# Replacements in an antibody Fv against a bacterial cupin domain-containing protein

Target, a bacterial cupin domain-containing protein: MMVRVEFDAGAVGAVHAHPHTQVTYVESGEFDVIIDGVETRLGPGDSFFVAPNLDHGAVCRKAGVLIDVFSPVREDFLDQDAEELY

Starting Fv, with VH and VL each numbered sequentially: VH: QVQLPESGPRLVKPSETLSLTCSVSGESISSRKYLWTWIRQHPGKGLEWIGNIDYSGSTDYSPSLKTRLTISIDTSKNQFYLRLNSATAADTAVYYCARAPGKDPDDWESGSPKTVWGQGTTVTVSS VL: DIVMTQSPLSLPVTPGEPASISCRSSQSLVDPLGLNVLDWYLQKPGQSPQLLIYLAKYQASGVPDRFSGSGSGTYFTLKISRVEAEDVGVYYCMQSYSEPWTFGQGTKVEIK

Backbone model:
Amino acid sequence: MMVRVEFDAGAVGAVHAHPHTQVTYVESGEFDVIIDGVETRLGPGDSFFVAPNLDHGAVCRKAGVLIDVFSPVREDFLDQDAEELY
Amino acid sequence: QVQLPESGPRLVKPSETLSLTCSVSGESISSRKYLWTWIRQHPGKGLEWIGNIDYSGSTDYSPSLKTRLTISIDTSKNQFYLRLNSATAADTAVYYCARAPGKDPDDWESGSPKTVWGQGTTVTVSS
Amino acid sequence: DIVMTQSPLSLPVTPGEPASISCRSSQSLVDPLGLNVLDWYLQKPGQSPQLLIYLAKYQASGVPDRFSGSGSGTYFTLKISRVEAEDVGVYYCMQSYSEPWTFGQGTKVEIK
Repeated sequence: MMVRVEFDAGAVGAVHAHPHTQVTYVESGEFDVIIDGVETRLGPGDSFFVAPNLDHGAVCRKAGVLIDVFSPVREDFLDQDAEELY
Repeated sequence: QVQLPESGPRLVKPSETLSLTCSVSGESISSRKYLWTWIRQHPGKGLEWIGNIDYSGSTDYSPSLKTRLTISIDTSKNQFYLRLNSATAADTAVYYCARAPGKDPDDWESGSPKTVWGQGTTVTVSS
Repeated sequence: DIVMTQSPLSLPVTPGEPASISCRSSQSLVDPLGLNVLDWYLQKPGQSPQLLIYLAKYQASGVPDRFSGSGSGTYFTLKISRVEAEDVGVYYCMQSYSEPWTFGQGTKVEIK
């Protein structure tokens, strides 16, 4: 499942853990990504990986876009307003 | 650009109801991403949070004001309101409306920006 | 209620010199991410408050690099590396970790 998410500066991606594997690509903007308590600053062209069940989140520093890829599908996202790429 | 002009009577008599309107432009008040907030500043004093309302009409009130306070929302007019009953001289303040980040930690937030403040309106409670 | 205590309450400054303001909360402001839910505002004379720093350490858009925030848990600091004349006003810390949201008393920064 691939999801395109737009962030305003200051927006916080909620921290939680999920059984889904996640790979995220930074299309634009600047983000502080927190994975299992470790913070990393990422910009356009960067990506990150979240293993199953690791706590993770992000703080948007400069308005931008993340492209999130999940395996298996995030069924809880099927009712959200998030933009999807297909 | 999001703008939040406050409007309403600038003079309120003691025991009467203080009523203000925040007119939101540049964004829909129906957004799940935000809390719609009232804050006041007393003359020569600091800032005091009054309360919040979300898109669904769910409210949070300052405990010190709760018994006199009603915050309401009208999504069709893109407005939210402050009503403070039984006004006293202690309610004299500059009143701000604001757009604050929402409280939904279970959803992936995609646009929870910094708090945006209105310009403020002065309300005086005096006979 | 979380009590926010600022120090100093009045801070005369000389342009070009550093300045520092502290804020202490009566309870920890750390969320599940490990982020501190504390903001800093500047209210310039005759204006509404403007966000400087959010989540204790992040600069708001358009805020000069001379403003920085630090701290964790219950103790937080706003620093101005080189004060400019336009930096005068009242500085507030604010927590939105729990309701009611509460502000520090304010620190009035003025040119000496």

All structures and effects described here are computed predictions, and none has been measured in a laboratory.

## Step 1: VH Asp60Asn

VH Asp60Asn is predicted to be tolerated but brings no gain. Neither side chain at this CDR-H2 position holds a contact with the target, and the starting design stays.

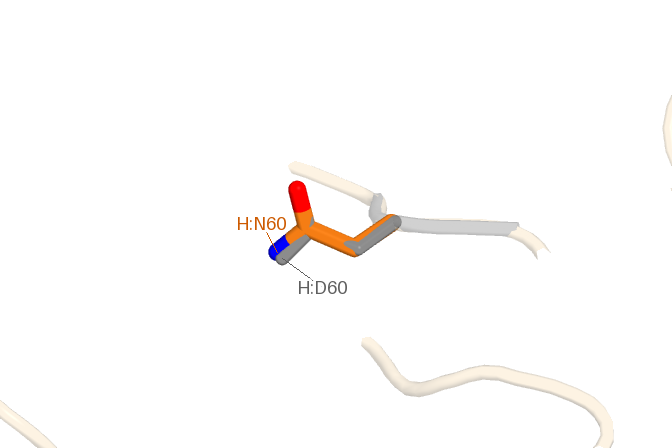
VH Asp60Asn, with the old binder laid onto the new pose, old side chain gray, new orange, and no target residue (blue elsewhere) near enough to draw. Only one of the repeated predictions is pictured each time, with dashes for its possible hydrogen bonds; the text follows the consensus of the predictions, so the two can differ.

## Step 2: VH Glu109Phe and VL Lys57Arg

With VH Glu109Phe and VL Lys57Arg, computed binding goes up, and both are carried forward. In CDR-H3, a glutamate that only grazes target Phe7 becomes a ring resting on target Val5, plausibly a better match for this nonpolar strand residue. In CDR-L2, arginine keeps the salt bridge to target Glu39, although it lies near the like-charged target Arg41. Neither replacement can be credited alone.

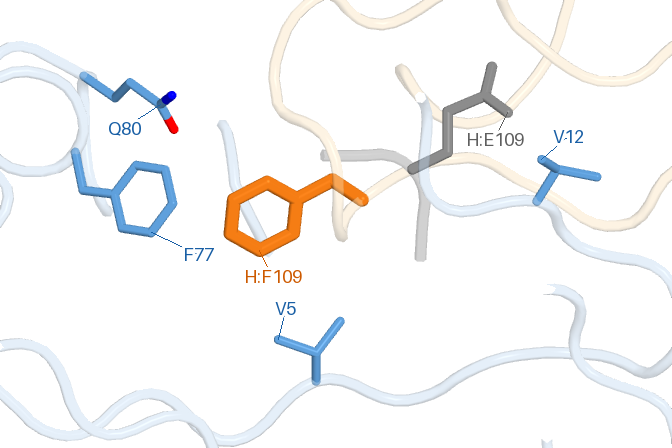
VH Glu109Phe with target Val5, Val12, Phe77 and Gln80.

## Step 3: VH Ser110Ala

VH Ser110Ala scores level with the best design so far and is not kept. A faint CDR-H3 contact with target Val12 disappears, while VH Arg32 and Trp108 reach target Glu84 and Gly57, respectively. The hydroxyl seems dispensable.

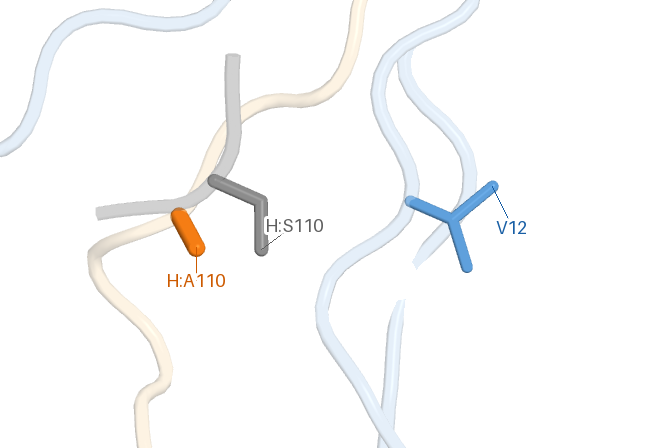
VH Ser110Ala beside target Val12.

## Step 4: VH Lys114Glu

VH Lys114Glu is predicted to be damaging and is dropped. It reverses a CDR-H3 charge, but neither residue steadily touches the target, so contacts do not explain the loss.

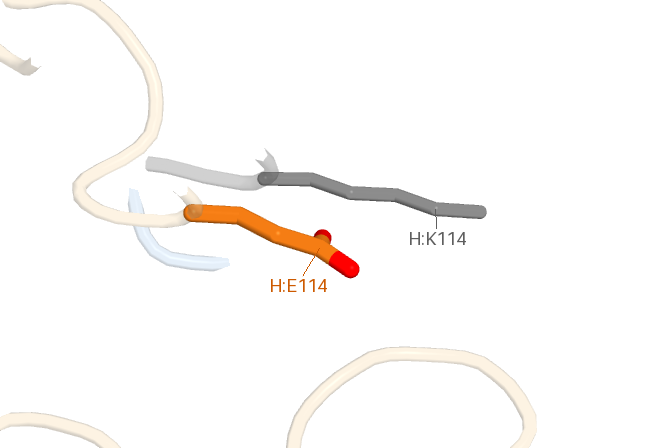
VH Lys114Glu, with no target residue close enough to draw.

## Step 5: VH Gly111Gln and VL Leu35Gln

Combining VH Gly111Gln with VL Leu35Gln sends computed binding sharply down. The variant cannot be placed reliably, so its contacts are unknown. VL Leu35 in CDR-L1 ordinarily covers target Ile34 and Val59, a hydrophobic patch that may suit an amide poorly. Glutamine could also crowd CDR-H3 where VH Gly111 skims target Ala11.

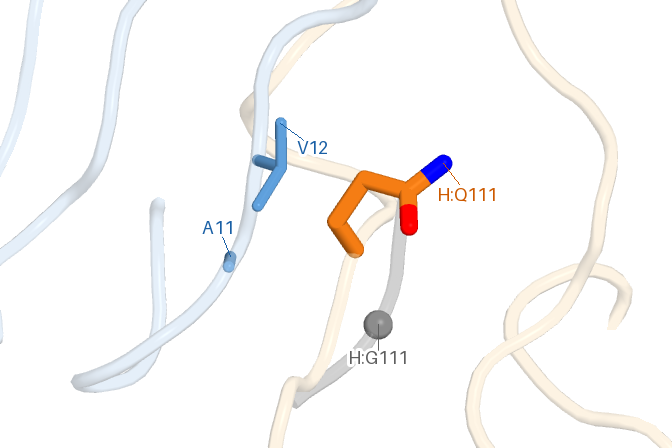
VH Gly111Gln laid onto the earlier pose, with target Ala11 and Val12.

## Step 6: VH Ser112Gly, VL Pro32Arg and VL Leu35Ala

The variant with VH Ser112Gly, VL Pro32Arg and VL Leu35Ala scores far below the best design so far, and its pose is uncertain. Beforehand, VH Ser112 has no stable contact, while VL Pro32 lies against target Val15. Adding charge there and shortening VL Leu35 may both weaken the nonpolar packing of CDR-L1.

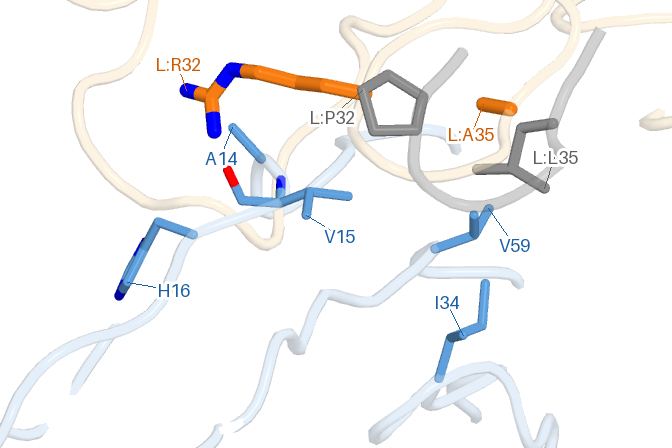
VL Pro32Arg and Leu35Ala laid onto the earlier pose, with target Ala14, Val15, His16, Ile34 and Val59.

## Step 7: VL Pro32Ser, Leu35Ile and Tyr54Ser

Together, VL Pro32Ser, Leu35Ile and Tyr54Ser are predicted to be severely damaging, and no dependable complex emerges. All the original residues touch the target, with framework VL Tyr54 lying against target Gly10 and hydrogen-bonding to its backbone. Serine probably cannot reach that far, though the CDR-L1 replacements may matter as much.

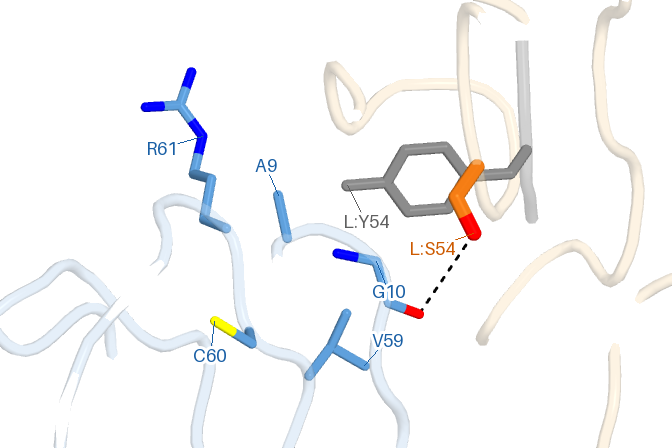
VL Tyr54Ser with target Ala9, Gly10, Val59, Cys60 and Arg61.

## Step 8: VH Asp106Ala and Pro113Glu

Computed binding holds steady with VH Asp106Ala and Pro113Glu, which are not retained. The alanine brushes target Leu85. Whereas proline only skims target Ala9 and Ala11, glutamate forms a backbone hydrogen bond with target Gly10 and lies against target Ala11 and Val12. These added contacts bring no net benefit.

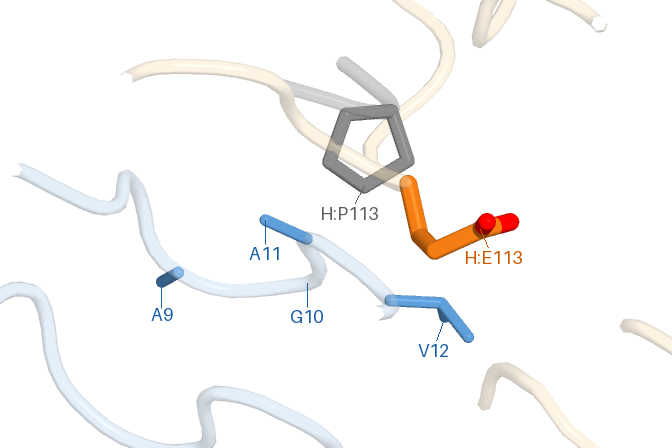
VH Pro113Glu with target Ala9 to Val12.

## Step 9: VH Trp108Ile and VL Leu35Ile

The pairing of VH Trp108Ile and VL Leu35Ile scores below the best design so far and has no trustworthy placement. The tryptophan spans target Val5, Gly13, Leu66 and Asp68, a surface probably too broad for isoleucine. At VL 35, branching nearer the backbone may fit less well despite similar hydrophobicity.

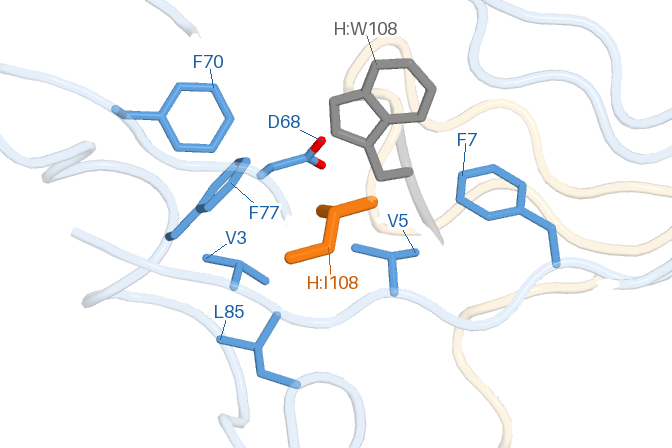
VH Trp108Ile with target residues including Val3, Val5, Phe7, Asp68 and Phe77.

## Step 10: VL Leu33His, Leu35Ser and Tyr58Arg

Computed binding goes down steeply with VL Leu33His, Leu35Ser and Tyr58Arg, leaving the new contacts unresolved. The original leucines together cover target Val15, Ile34, Gly57 and Val59, while the CDR-L2 tyrosine meets target Asp32, Val59 and Arg61. More polar side chains probably cover the nonpolar patch poorly, and arginine may repel target Arg61.

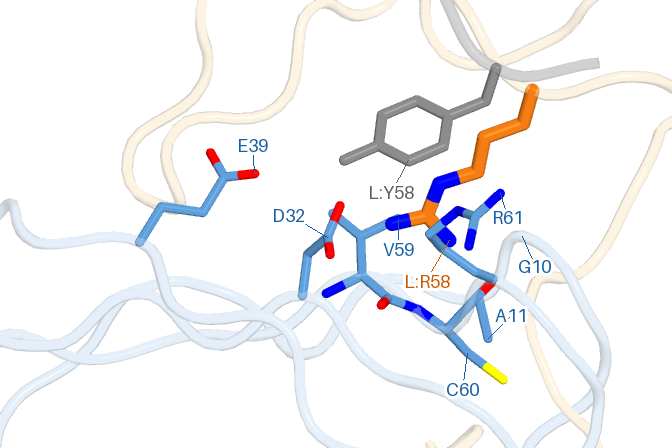
VL Tyr58Arg laid onto the earlier pose, with target residues including Asp32, Glu39, Val59 and Arg61.

## Step 11: VH Ser110Ala, Pro113Tyr and Lys114Glu

VH Ser110Ala, Pro113Tyr and Lys114Glu are jointly predicted to be advantageous and are carried forward. Tyrosine, which has the backbone NH that proline lacks, forms a backbone hydrogen bond with target Gly10 and leans on target Val12. VH Glu114 meets target Ala9, while VH Ala110 touches the target only lightly. VH Ser112 gains a hydrogen bond to the target Ala9 backbone and contact with Gly10, whereas VL Leu55 leaves target Val59.

Alone, VH Ser110Ala is neutral and Lys114Glu damaging, which points to the tyrosine or to the combination. The backbone bond also appears in step 8, so it is probably insufficient by itself.

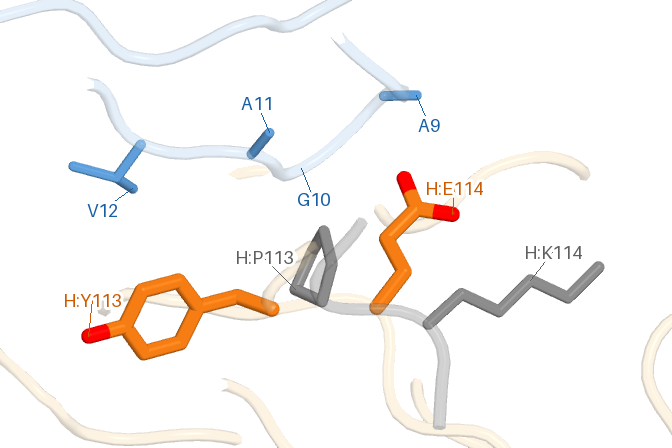
VH Pro113Tyr and Lys114Glu with target Ala9 to Val12.

## Step 12: VH Asp106Ile and Ser112Arg

With VH Asp106Ile and Ser112Arg, the variant scores far below the best design so far. Isoleucine loses faint contacts with target Ala14 and Leu85. Arginine keeps the hydrogen bond to target Ala9 and reaches target Asp8, and VH Trp108 gains target Gly57. However, VH Glu114 leaves target Ala9, and VL Arg57 loses a salt bridge it has by now formed with target Asp32. These indirect losses may contribute to the decline.

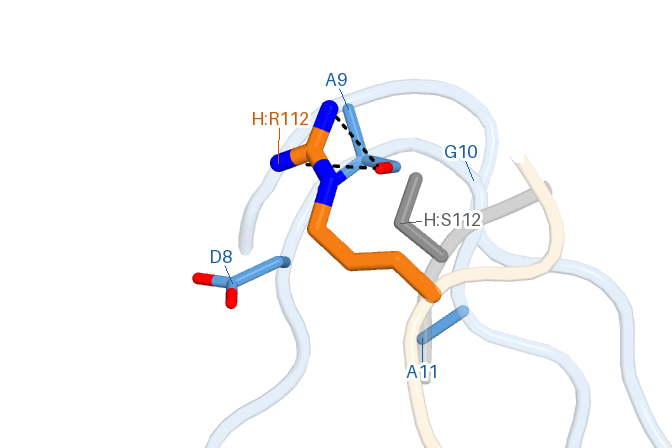
VH Ser112Arg with target Asp8 to Ala11.

## Step 13: VH Gly111Asp and VL Arg57Leu

VH Gly111Asp with VL Arg57Leu is predicted to be highly damaging, and the binder finds no reliable position. Leucine cannot reproduce the salt bridges to target Asp32 and Glu39. Aspartate may also hinder the approach of CDR-H3 to target Gly10, Ala11 and Val12.

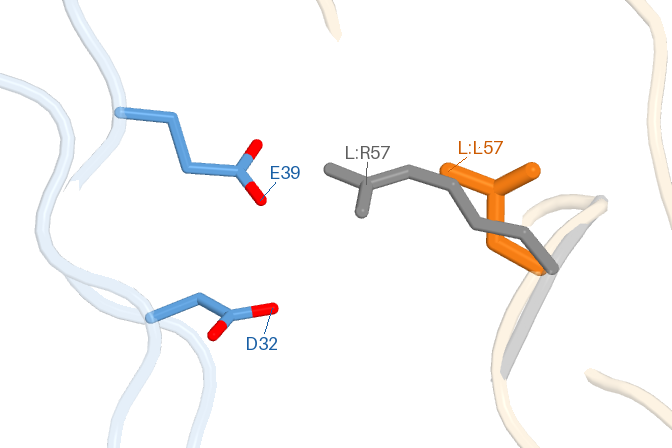
VL Arg57Leu laid onto the earlier pose, with target Asp32 and Glu39.

## Step 14: VH Tyr34His

VH Tyr34His scores above the best design so far and is adopted. The CDR-H1 tyrosine grazes target Asp8, whereas histidine holds no contact. Elsewhere, VL Leu33 gains target His56, VH Ser112 leaves target Gly10, and VH Asp107 nears the like-charged target Asp68. These mixed shifts do not clearly explain the gain.

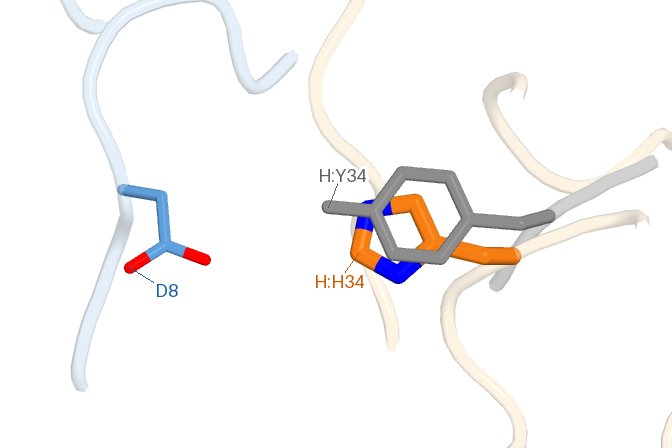
VH Tyr34His beside target Asp8.

## Step 15: VL Leu33His, Leu35Ile and Tyr54Asn

VL Leu33His, Leu35Ile and Tyr54Asn take computed binding far down, with no convincing pose. The leucines otherwise cover target Ile34, His56, Gly57 and Val59, and the tyrosine rests on target Gly10. Disrupted packing is a likely cause, but it cannot be assigned to one replacement.

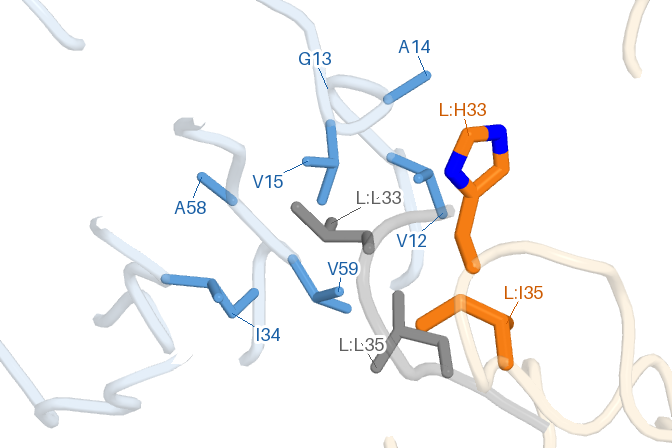
VL Leu33His and Leu35Ile with target residues including Val12, Val15, Ile34 and Val59.

## Step 16: VL Tyr58Gly

On its own, VL Tyr58Gly is predicted to be severely damaging, and the complex becomes uncertain. Glycine removes both the hydrogen bond to target Asp32 and the ring lying across target Asp32, Val59 and Arg61. This suggests that tyrosine is an anchor suited to this partly polar, partly hydrophobic surface.

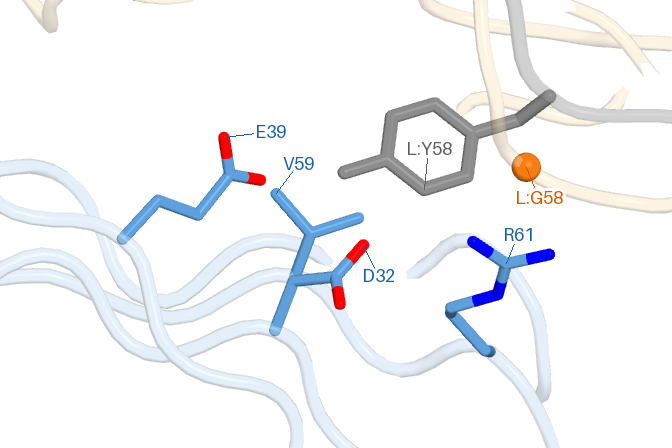
VL Tyr58Gly with target Asp32, Glu39, Val59 and Arg61.

## Step 17: VH Phe109Met

VH Phe109Met leaves computed binding about unchanged and is not kept. Phenylalanine now rests against target Gln80, while methionine only brushes target Glu84. VL Tyr54 gains a hydrogen bond to the target Gly10 backbone and VH Trp108 loses target Val3, changes that may offset each other.

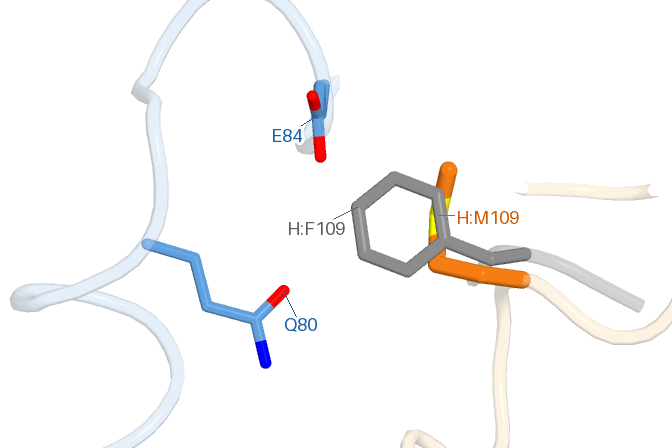
VH Phe109Met with target Gln80 and Glu84.

## The best design overall

The step 14 design scores far above the start, with a moderately confident predicted interface. It carries VH Tyr34His, Glu109Phe, Ser110Ala, Pro113Tyr and Lys114Glu, plus VL Lys57Arg.

Final sequence: VH: QVQLPESGPRLVKPSETLSLTCSVSGESISSRKHLWTWIRQHPGKGLEWIGNIDYSGSTDYSPSLKTRLTISIDTSKNQFYLRLNSATAADTAVYYCARAPGKDPDDWFAGSYETVWGQGTTVTVSS VL: DIVMTQSPLSLPVTPGEPASISCRSSQSLVDPLGLNVLDWYLQKPGQSPQLLIYLARYQASGVPDRFSGSGSGTYFTLKISRVEAEDVGVYYCMQSYSEPWTFGQGTKVEIK

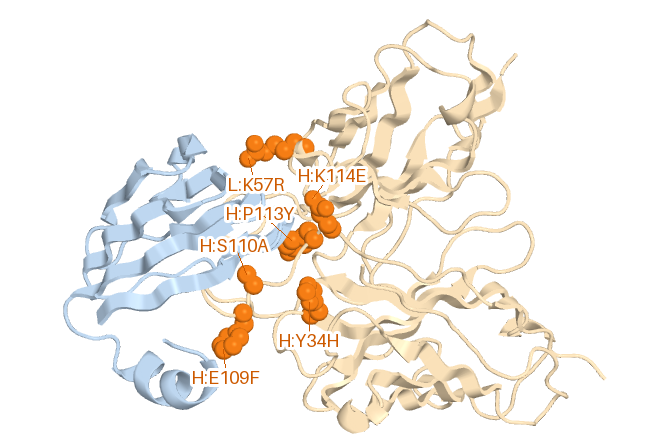
The final complex, with the target pale blue, the binder pale orange and side chains differing from the start as orange spheres.

## What this target wants from a binder

In VL, the predictions favor tyrosine at 58 against target Asp32, Val59 and Arg61, the preference most directly supported by a single replacement. They also favor leucines at 33 and 35 around target Ile34, tyrosine at 54 on target Gly10, and a positive side chain at 57 facing target Glu39.

In VH, they favor a large aromatic at 108, which finally meets target Val3, Val5, Phe77 and Gln80, and a hydrophobic residue at 109. Along target Ala9 to Val12, small residues at VH 110 to 112 and a backbone-bonding tyrosine at 113 fare well. Histidine at VH 34 is favored without direct contact.

The predictions argue against removing the VL Tyr58 side chain or introducing VH Lys114Glu alone. Evidence from combined replacements, which is less specific, also weighs against altering VL Leu33 or Leu35, shrinking VL Tyr54 or VH Trp108, neutralizing VL 57, and enlarging VH Gly111 or Ser112.